# Fitting a nanobody to the helices and strand of HPr

A binder for this site on HPr, the bacterial phosphocarrier protein, has a mixed surface to cover. Exposed leucines and an isoleucine sit on a helix, with serine hydroxyls right beside them. A strand offers backbone groups to pair with, while a histidine and arginines flank the patch. The problem is to bury the greasy parts without stranding polar groups away from water.

The target sequence is: MRRCEVVIRKAVGLHARPAADFVRKAERFKSKVRLAKDGVWVNGKSILSILTLAAENGSVVVLEVKGEDEKEAFEALKAKLEDDT

The starting nanobody is: QWQLVESGGGLVQAGGSLRLSCTASGRTSGPTADGWYRQTAGNEREWVAFILRNGKDRYADSVKGRFTISRDNAKNTVYLQMNSLKPEDTAVYYCARAALNPREQEVEDYWGQGTPVTVSS

Structure prediction before any mutation:
């Protein structure tokens, strides 16, 4: 299992398009993907669940990845969250 | 556990309007987000619109300005008003809800059965 904190630098936060882009990437991996904010966990492969985080620019989000491809998935998804677009 | 029931689908001519409803039953007091997805034959489901607990809404680019999502909390119902319909809006429409499971401190997704919408040219 791999886990880190990421500060959201996306100007619009982790909303509609960034959330959809993250989910599209996450679905490529077999690992389970979870995100958290303020102690509440969401399914990282569900756009609607991610949106309930209400993560704005500057929010701290926890990324958790667990599975047989967790190393590759974690690196790709962490980069996706860190992307400022 | 949640049960979501869609209604309001059907056949309509291009340029027409439909209003979809999604009524939820079940126990929850946690945060919620509600949304609509659609699926055409042979393709993955795509999101259409969502509305957060605080009332903020967002739309896919393909429906902006034509569709409006709304929520009536007293009726536990979410609506999708679809105006200026086009043949490419033809799909099965699904409502979805993300709700907090306080025992797990985890948000879970719930889906309706789908309601077909056909827009004829």
């Amino acid at each position: 299992m791999r886990r880190c904190e990421v500060v959201i630098r996306k100007a619009v936060g982790l909303h509609a398009r960034p959330a959809a882009d993250f989910v599209r990437k996450a679905e490529r991996f077999k690992s389970k993907v979870r995100l958290a904010k303020d102690g509440v966990w969401v399914n990282g492969k569900s756009i609607l669940s991610i949106l309930t985080l209400a993560a704005e620019n500057g929010s701290v989000v926890v990324l958790e990845v667990k599975g047989e491809d967790e190393k590759e998935a974690f690196e790709a998804l962490k980069a996706k969250l860190e992307d400022d677009t | 556990q949640w049960q979501l029931v869609e209604s309001g689908g059907g056949l309509v001519q291009a340029g027409g309007s439909l209003r979809l409803s999604c009524t939820a039953s079940g126990r929850t007091s946690g945060p919620t987000a509600d949304g609509w997805y659609r699926q055409t034959a042979g393709n993955e489901r795509e999101w259409v619109a969502f509305i957060l607990r605080n009332g903020k809404d967002r739309y896919a680019d393909s429906v902006k300005g034509r569709f409006t999502i709304s929520r009536d909390n007293a009726k536990n119902t979410v609506y999708l008003q679809m105006n200026s319909l086009k043949p490419e809006d033809t799909a099965v429409y699904y409502c979805a809800r993300a709700a907090l499971n306080p025992r797990e401190q985890e948000v879970e997704d719930y889906w309706g059965q789908g309601t077909p919408v056909t827009v004829s040219s």

Nothing here has been assayed: the structures and all effects on binding are model predictions. Residues are numbered sequentially along each chain, without an antibody numbering scheme. Each design makes one change to the incumbent, the best design so far.

## Around the target's L48

The first design is A33Y, in the binder's CDR1 loop, where the alanine rests against the target's L48. Were the binder to take on this tyrosine, the predicted result would be a large loss of binding. The complex cannot be placed with any confidence, so there are no new contacts to read. A plausible inference is that a phenol ring cannot fit where a methyl group sat.

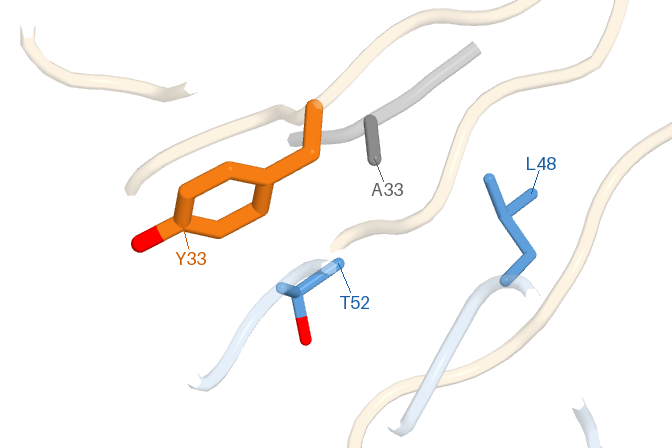
A33Y beside the target's L48 and T52, with the old side chain in gray, the new one in orange and target residues in blue. Throughout, dashed lines are the polar contacts of just the one model drawn; the text goes by what most predictions agree on, which may be fewer bonds.

A98L changes a CDR3 alanine that lies against the target's L48 and S49. Relative to the incumbent, still the starting design, it is predicted to bind far worse. Again no reliable bound arrangement emerges. Leucine is normally a good partner for another leucine, so the likely trouble is a lack of room, and the alanine stays.

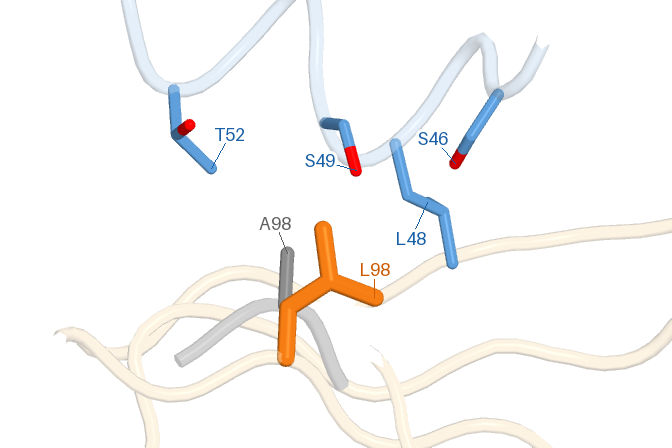
A98L with the target's S46, L48, S49 and T52.

## CDR3 along the strand

Q105N shortens a CDR3 side chain by one methylene, at a spot where the glutamine only grazes the target's W41. Predicted binding strength for this variant is higher than for the incumbent, and Q105N is carried forward. N105 forms a hydrogen bond to the backbone of the target's G39, and its own backbone pairs with that of W41. Elsewhere, the binder's W47 loses contact with the target's A16. The shorter side chain may let the loop settle close enough to the strand for the main chains to meet.

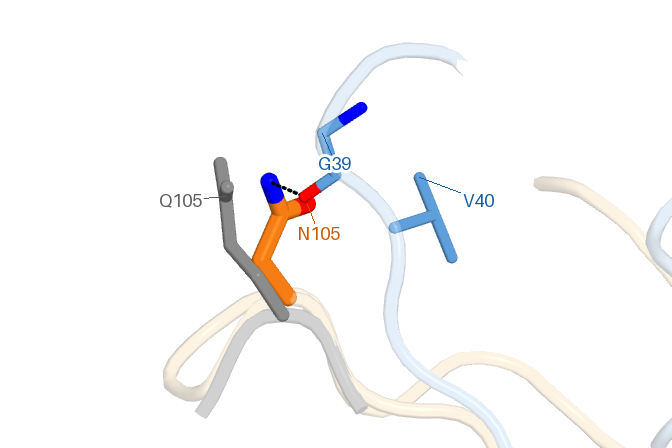
Q105N near the target's G39 and V40.

L100I moves the branch point of a CDR3 side chain that just brushes the target's V40. The computed verdict is weaker binding, so the leucine stays. I100 has no lasting contact with the target, and the binder's N105 loses its hydrogen bond to G39. Branching next to the backbone restricts a residue's shape, which may shift this part of the loop.

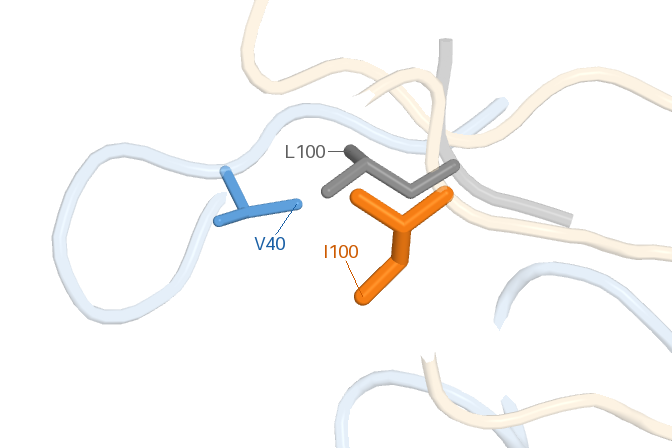
L100I and the target's V40.

L100F puts an aromatic ring in place of the same leucine, with its glancing touch on V40. The modelled effect on binding is about neutral, and the incumbent stands. F100 does sit properly against the target's V40, but the added contact brings no evident gain. This position may be more sensitive to branching near the backbone than to how much of V40 it covers.

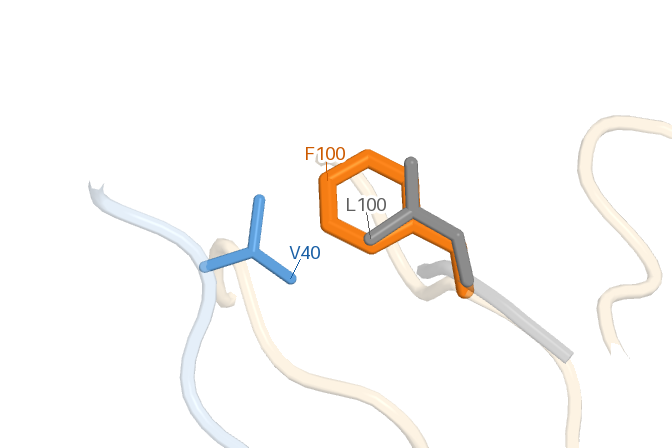
L100F and the target's V40.

V107T swaps a methyl for a hydroxyl in CDR3. The valine pairs its backbone with the target's W41 and leans on V42 and S49. With threonine here, the binder would be expected to lose binding strength, so valine is kept. T107 retains the backbone pairing and the V42 contact, and now forms a hydrogen bond to S49. A hydroxyl must give up water to enter an interface, and the new bond probably fails to repay that cost and the lost nonpolar packing.

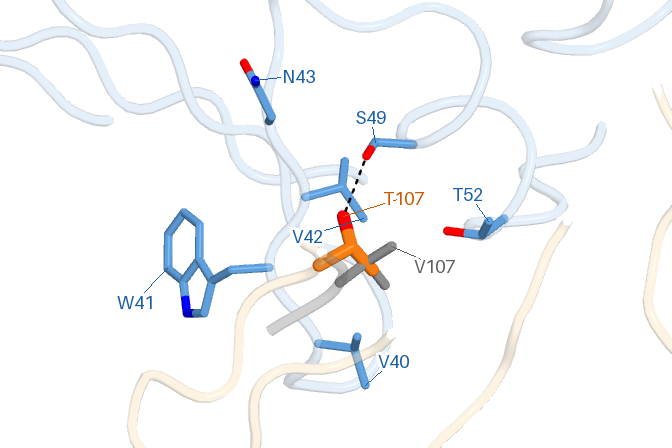
V107T among the target's V40, W41, V42, N43, S49 and T52.

## CDR2 and CDR1 against the helices

R58E reverses a charge in CDR2, where the arginine lies against the target's A16. Compared with the incumbent, it is predicted to bind better, and it joins Q105N. E58 nestles against the target's H15 and A16, with hydrogen bonds to H15 and to the backbone of A16. Other binder residues gain too: Y37 bonds to the backbone of L48, W47 returns to A16, and N105 touches V40. With the target's R17 nearby, this is plausibly an uncomfortable place for a long, positive side chain.

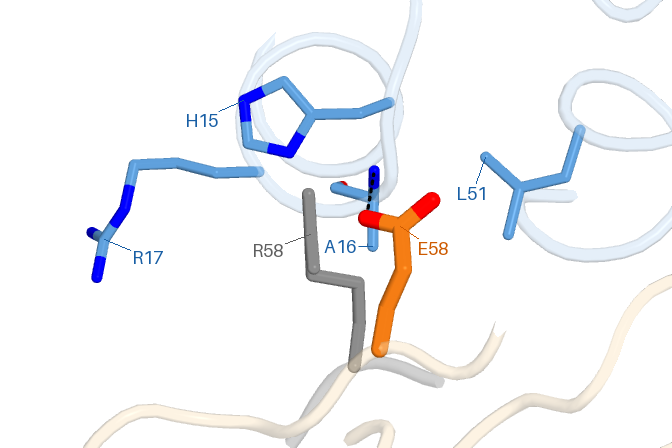
R58E with the target's H15, A16, R17 and L51.

T32L changes a CDR1 threonine that has no consistent contact with the target. Binding comes out stronger in the prediction, making this the new incumbent. L32 reaches the target's T52, although the binder's N105 slips off V40. The likely benefit is that a longer, nonpolar side chain covers a piece of helix that threonine leaves exposed.

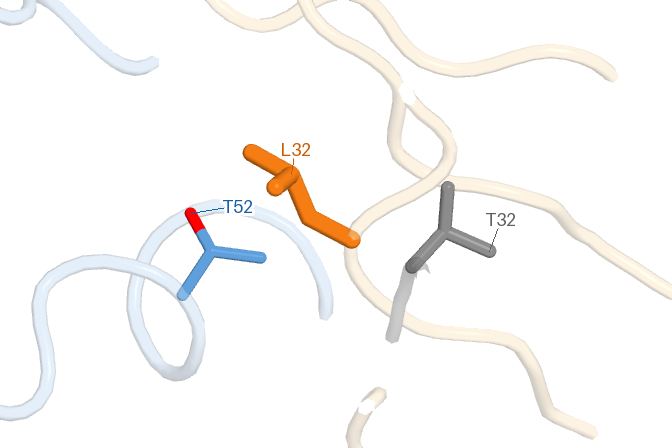
T32L and the target's T52.

## Polar side chains in CDR3

D109Y replaces an aspartate that forms hydrogen bonds with the target's S46 and S49. The predicted verdict is much weaker binding, and the aspartate stays. Y109 lies against S46 and L48, but the bonds to the serines are gone. A carboxylate is a compact, strong acceptor for hydroxyl groups, and a bulky ring probably covers this spot without satisfying them.

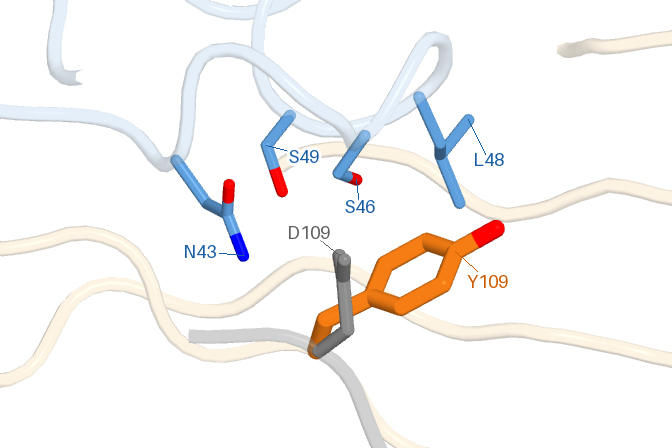
D109Y with the target's N43, S46, L48 and S49.

N105S trims the asparagine, whose steady contact in the current incumbent is its backbone pairing with the target's W41. Modelled engagement of the target is comparable, so N105 remains. Serine keeps that pairing, while over in CDR2 the binder's K56 takes over from E58 in bonding to H15. Since serine does as well as asparagine, the earlier gain here may owe more to a short side chain and a well-placed backbone than to the amide.

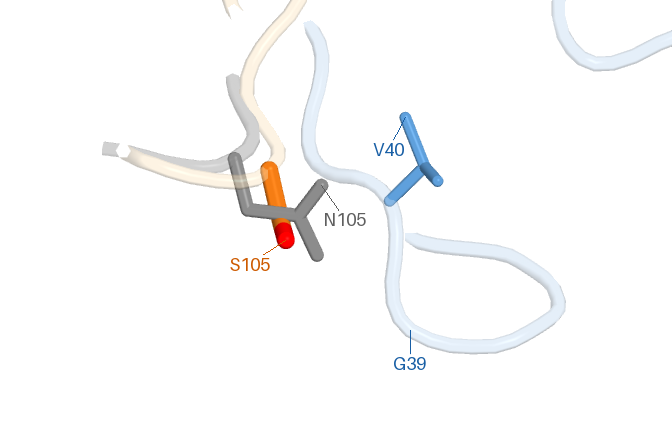
N105S near the target's G39 and V40.

## The margins of CDR1 and CDR2

T28G removes a CDR1 side chain that makes no regular contact with HPr. If the binder took on this glycine, the expected result would be essentially unchanged binding. G28 is no more engaged than the threonine, and any extra loop flexibility seems to matter little. The change is not carried forward.

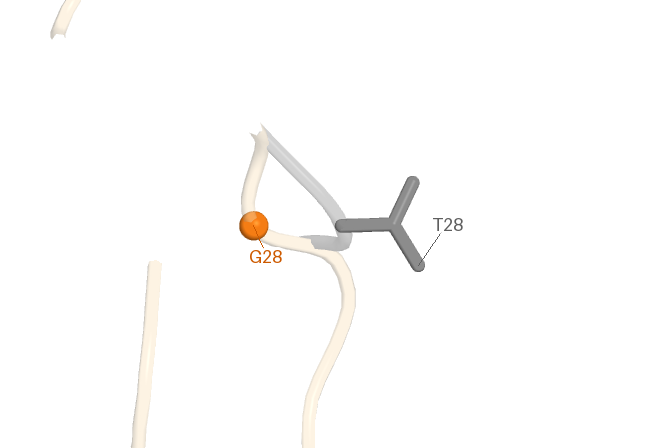
T28G, with no target residue near enough to be drawn.

D57L trades charge for hydrocarbon at a CDR2 position that also stays clear of the target. Set against the incumbent, it is predicted to bind about the same and is not adopted. L57 finds no partner either. The binder's E58 loses its bond to the backbone of A16, and its D61 loses a salt bridge with the target's R17. The contacts do not explain why these losses carry no apparent cost.

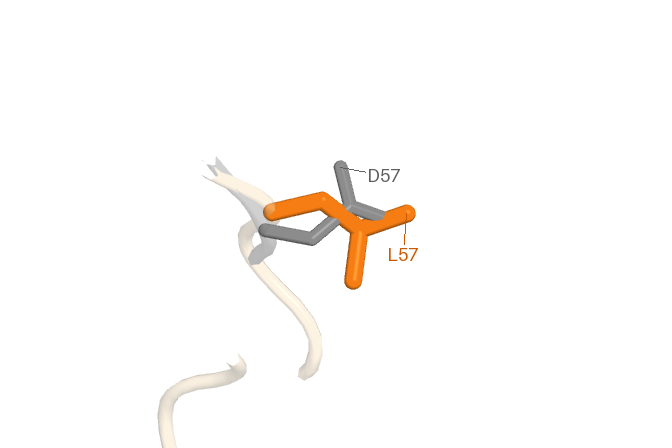
D57L, with no target residue within drawing range.

E58Y replaces the glutamate that rests on the target's H15 and A16 and forms hydrogen bonds there. Computed binding strength is level with the incumbent, which keeps E58. The tyrosine gives up those bonds but lies across H15, A16 and L51, while the binder's L52 loses touch with L51. A negative charge therefore looks optional. Glutamate and tyrosine may both benefit from lacking arginine's positive charge, with ring packing standing in for hydrogen bonds.

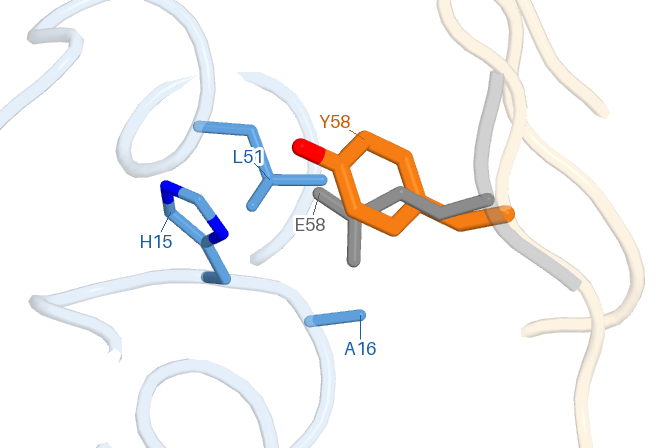
E58Y with the target's H15, A16 and L51.

## Across the strand and the L48 helix

D109E lengthens the CDR3 acid that bonds to the target's S46 and S49. The model's verdict is that binding holds steady, and D109 is retained. E109 keeps the serine hydrogen bonds and also presses against S49, a contact that the binder's V107 gives up. Read alongside D109Y, this suggests that the carboxylate matters more than its exact reach.

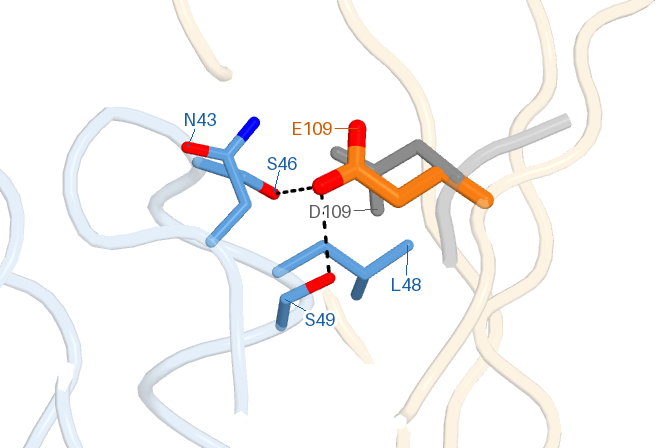
D109E with the target's N43, S46, L48 and S49.

E106F changes a CDR3 glutamate that forms a salt bridge with the target's R34 and rests on W41. The predicted effect on binding is negligible, leaving the incumbent in place. F106 lies against W41 and V42, and the binder's K56 again replaces E58 as the hydrogen-bond partner of H15. Salt bridges near solvent often contribute only modestly, so extra nonpolar contact may be a fair exchange.

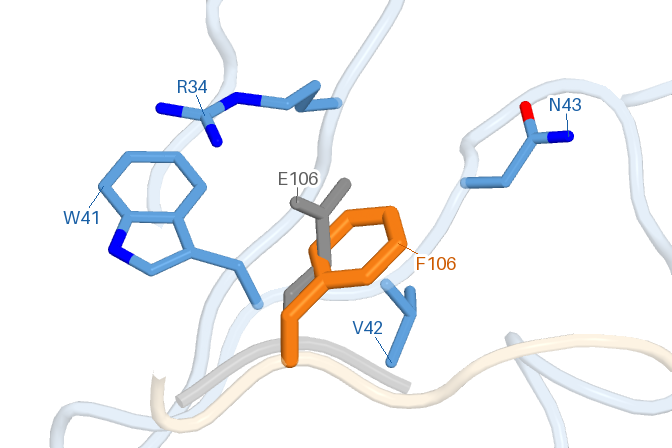
E106F with the target's R34, W41, V42 and N43.

A33L returns to the CDR1 alanine that sits on the target's L48. Giving the binder a leucine here would, by prediction, weaken binding greatly, so A33 stays. L33 touches the target's L48, L51 and T52. The binder's Y37 gains contact with I47, while its L52 comes away from L51. A wider set of contacts need not mean a better fit: together with A33Y, this points to a tight space where added bulk disturbs the seating of the helix.

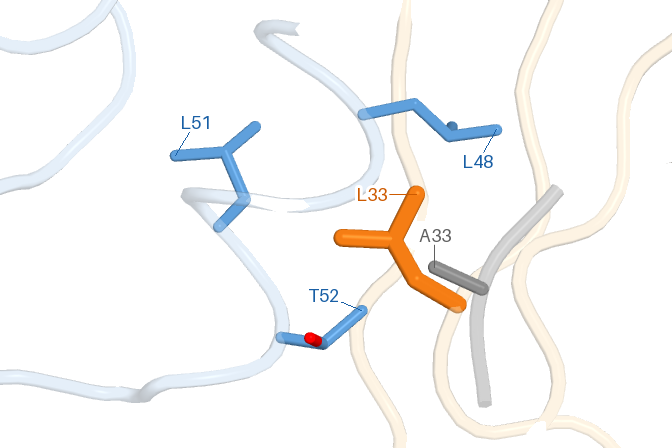
A33L beside the target's L48, L51 and T52.

E108H alters a CDR3 glutamate with no stable partner on the target. Relative to the incumbent, it is expected to bind about equally well, and it is set aside. H108 only skims the target's S49, and the binder's N105 regains contact with V40. The position seems to contribute little, although its neighbours in the loop are closely engaged.

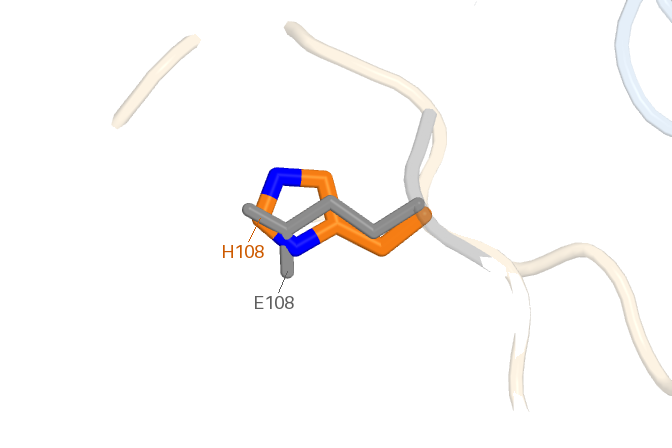
E108H, with no target residue close enough to appear.

E106W puts the largest aromatic side chain in place of the glutamate that pairs with the target's R34 and touches W41. Predicted binding strength is on a par with the incumbent, so E106 is kept. W106 spreads over R34, W41, V42 and N43 without the salt bridge, and the binder's L52 loses its contact with L51. As with phenylalanine, there appears to be room for a ring, whose packing roughly offsets the lost charge pair.

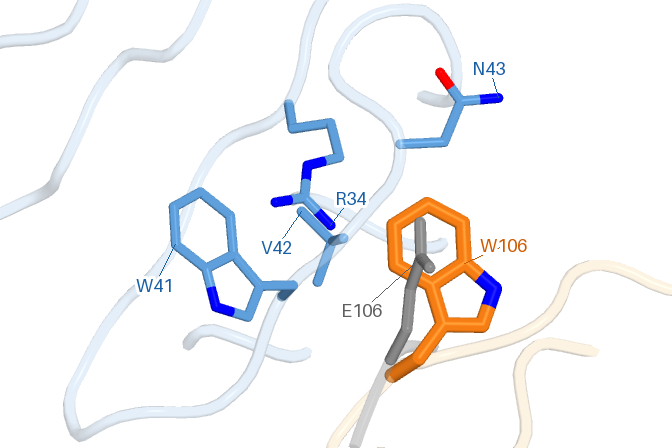
E106W with the target's R34, W41, V42 and N43.

## What HPr asks of a binder

The best design overall carries T32L, R58E and Q105N. It is predicted to bind far better than the start, with a confidently modelled interface.

Its sequence is: QWQLVESGGGLVQAGGSLRLSCTASGRTSGPLADGWYRQTAGNEREWVAFILRNGKDEYADSVKGRFTISRDNAKNTVYLQMNSLKPEDTAVYYCARAALNPRENEVEDYWGQGTPVTVSS

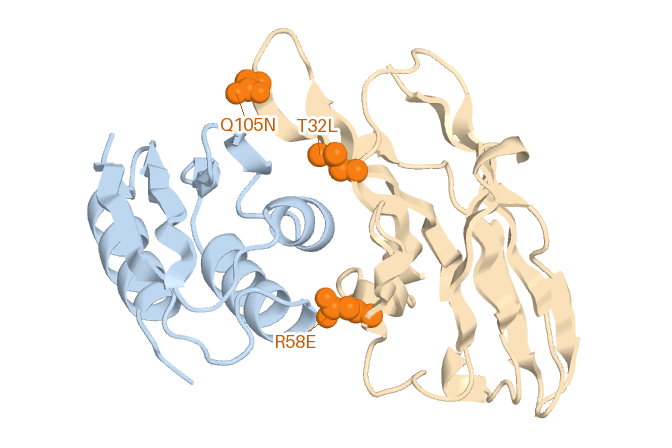
The final complex, with HPr in pale blue, the nanobody in pale orange and the side chains changed by T32L, R58E and Q105N as orange spheres.

Around the target's L48, the predictions favor a close fit, with small alanines at binder positions 33 and 98 and a leucine at 32 reaching out to T52. The binder's W47, F50 and L52 complete the nonpolar cover over A16, I47, L48 and L51, and its Y37 bonds to the backbone of L48, though none of these residues is varied here.

Along the strand, they favor backbone pairing with the target's W41 from binder positions 105 and 107, with a short asparagine or serine at 105 and a nonpolar valine at 107. The target's S46 and S49 are best met by a carboxylate at 109, either aspartate or glutamate. Facing the target's H15 and A16, position 58 does better with glutamate or tyrosine than with arginine. Position 106 accepts an acid or an aromatic ring, 100 accepts leucine or phenylalanine, and 28, 57 and 108 are indifferent to the changes tried.

The largest predicted penalties come from bulk at binder positions 33 or 98 and from tyrosine at 109, followed by isoleucine at 100 and threonine at 107. On this surface, the predictions favor a binder that stays small where the helix comes close and gives the serines a partner, and an added contact is no guarantee of a gain.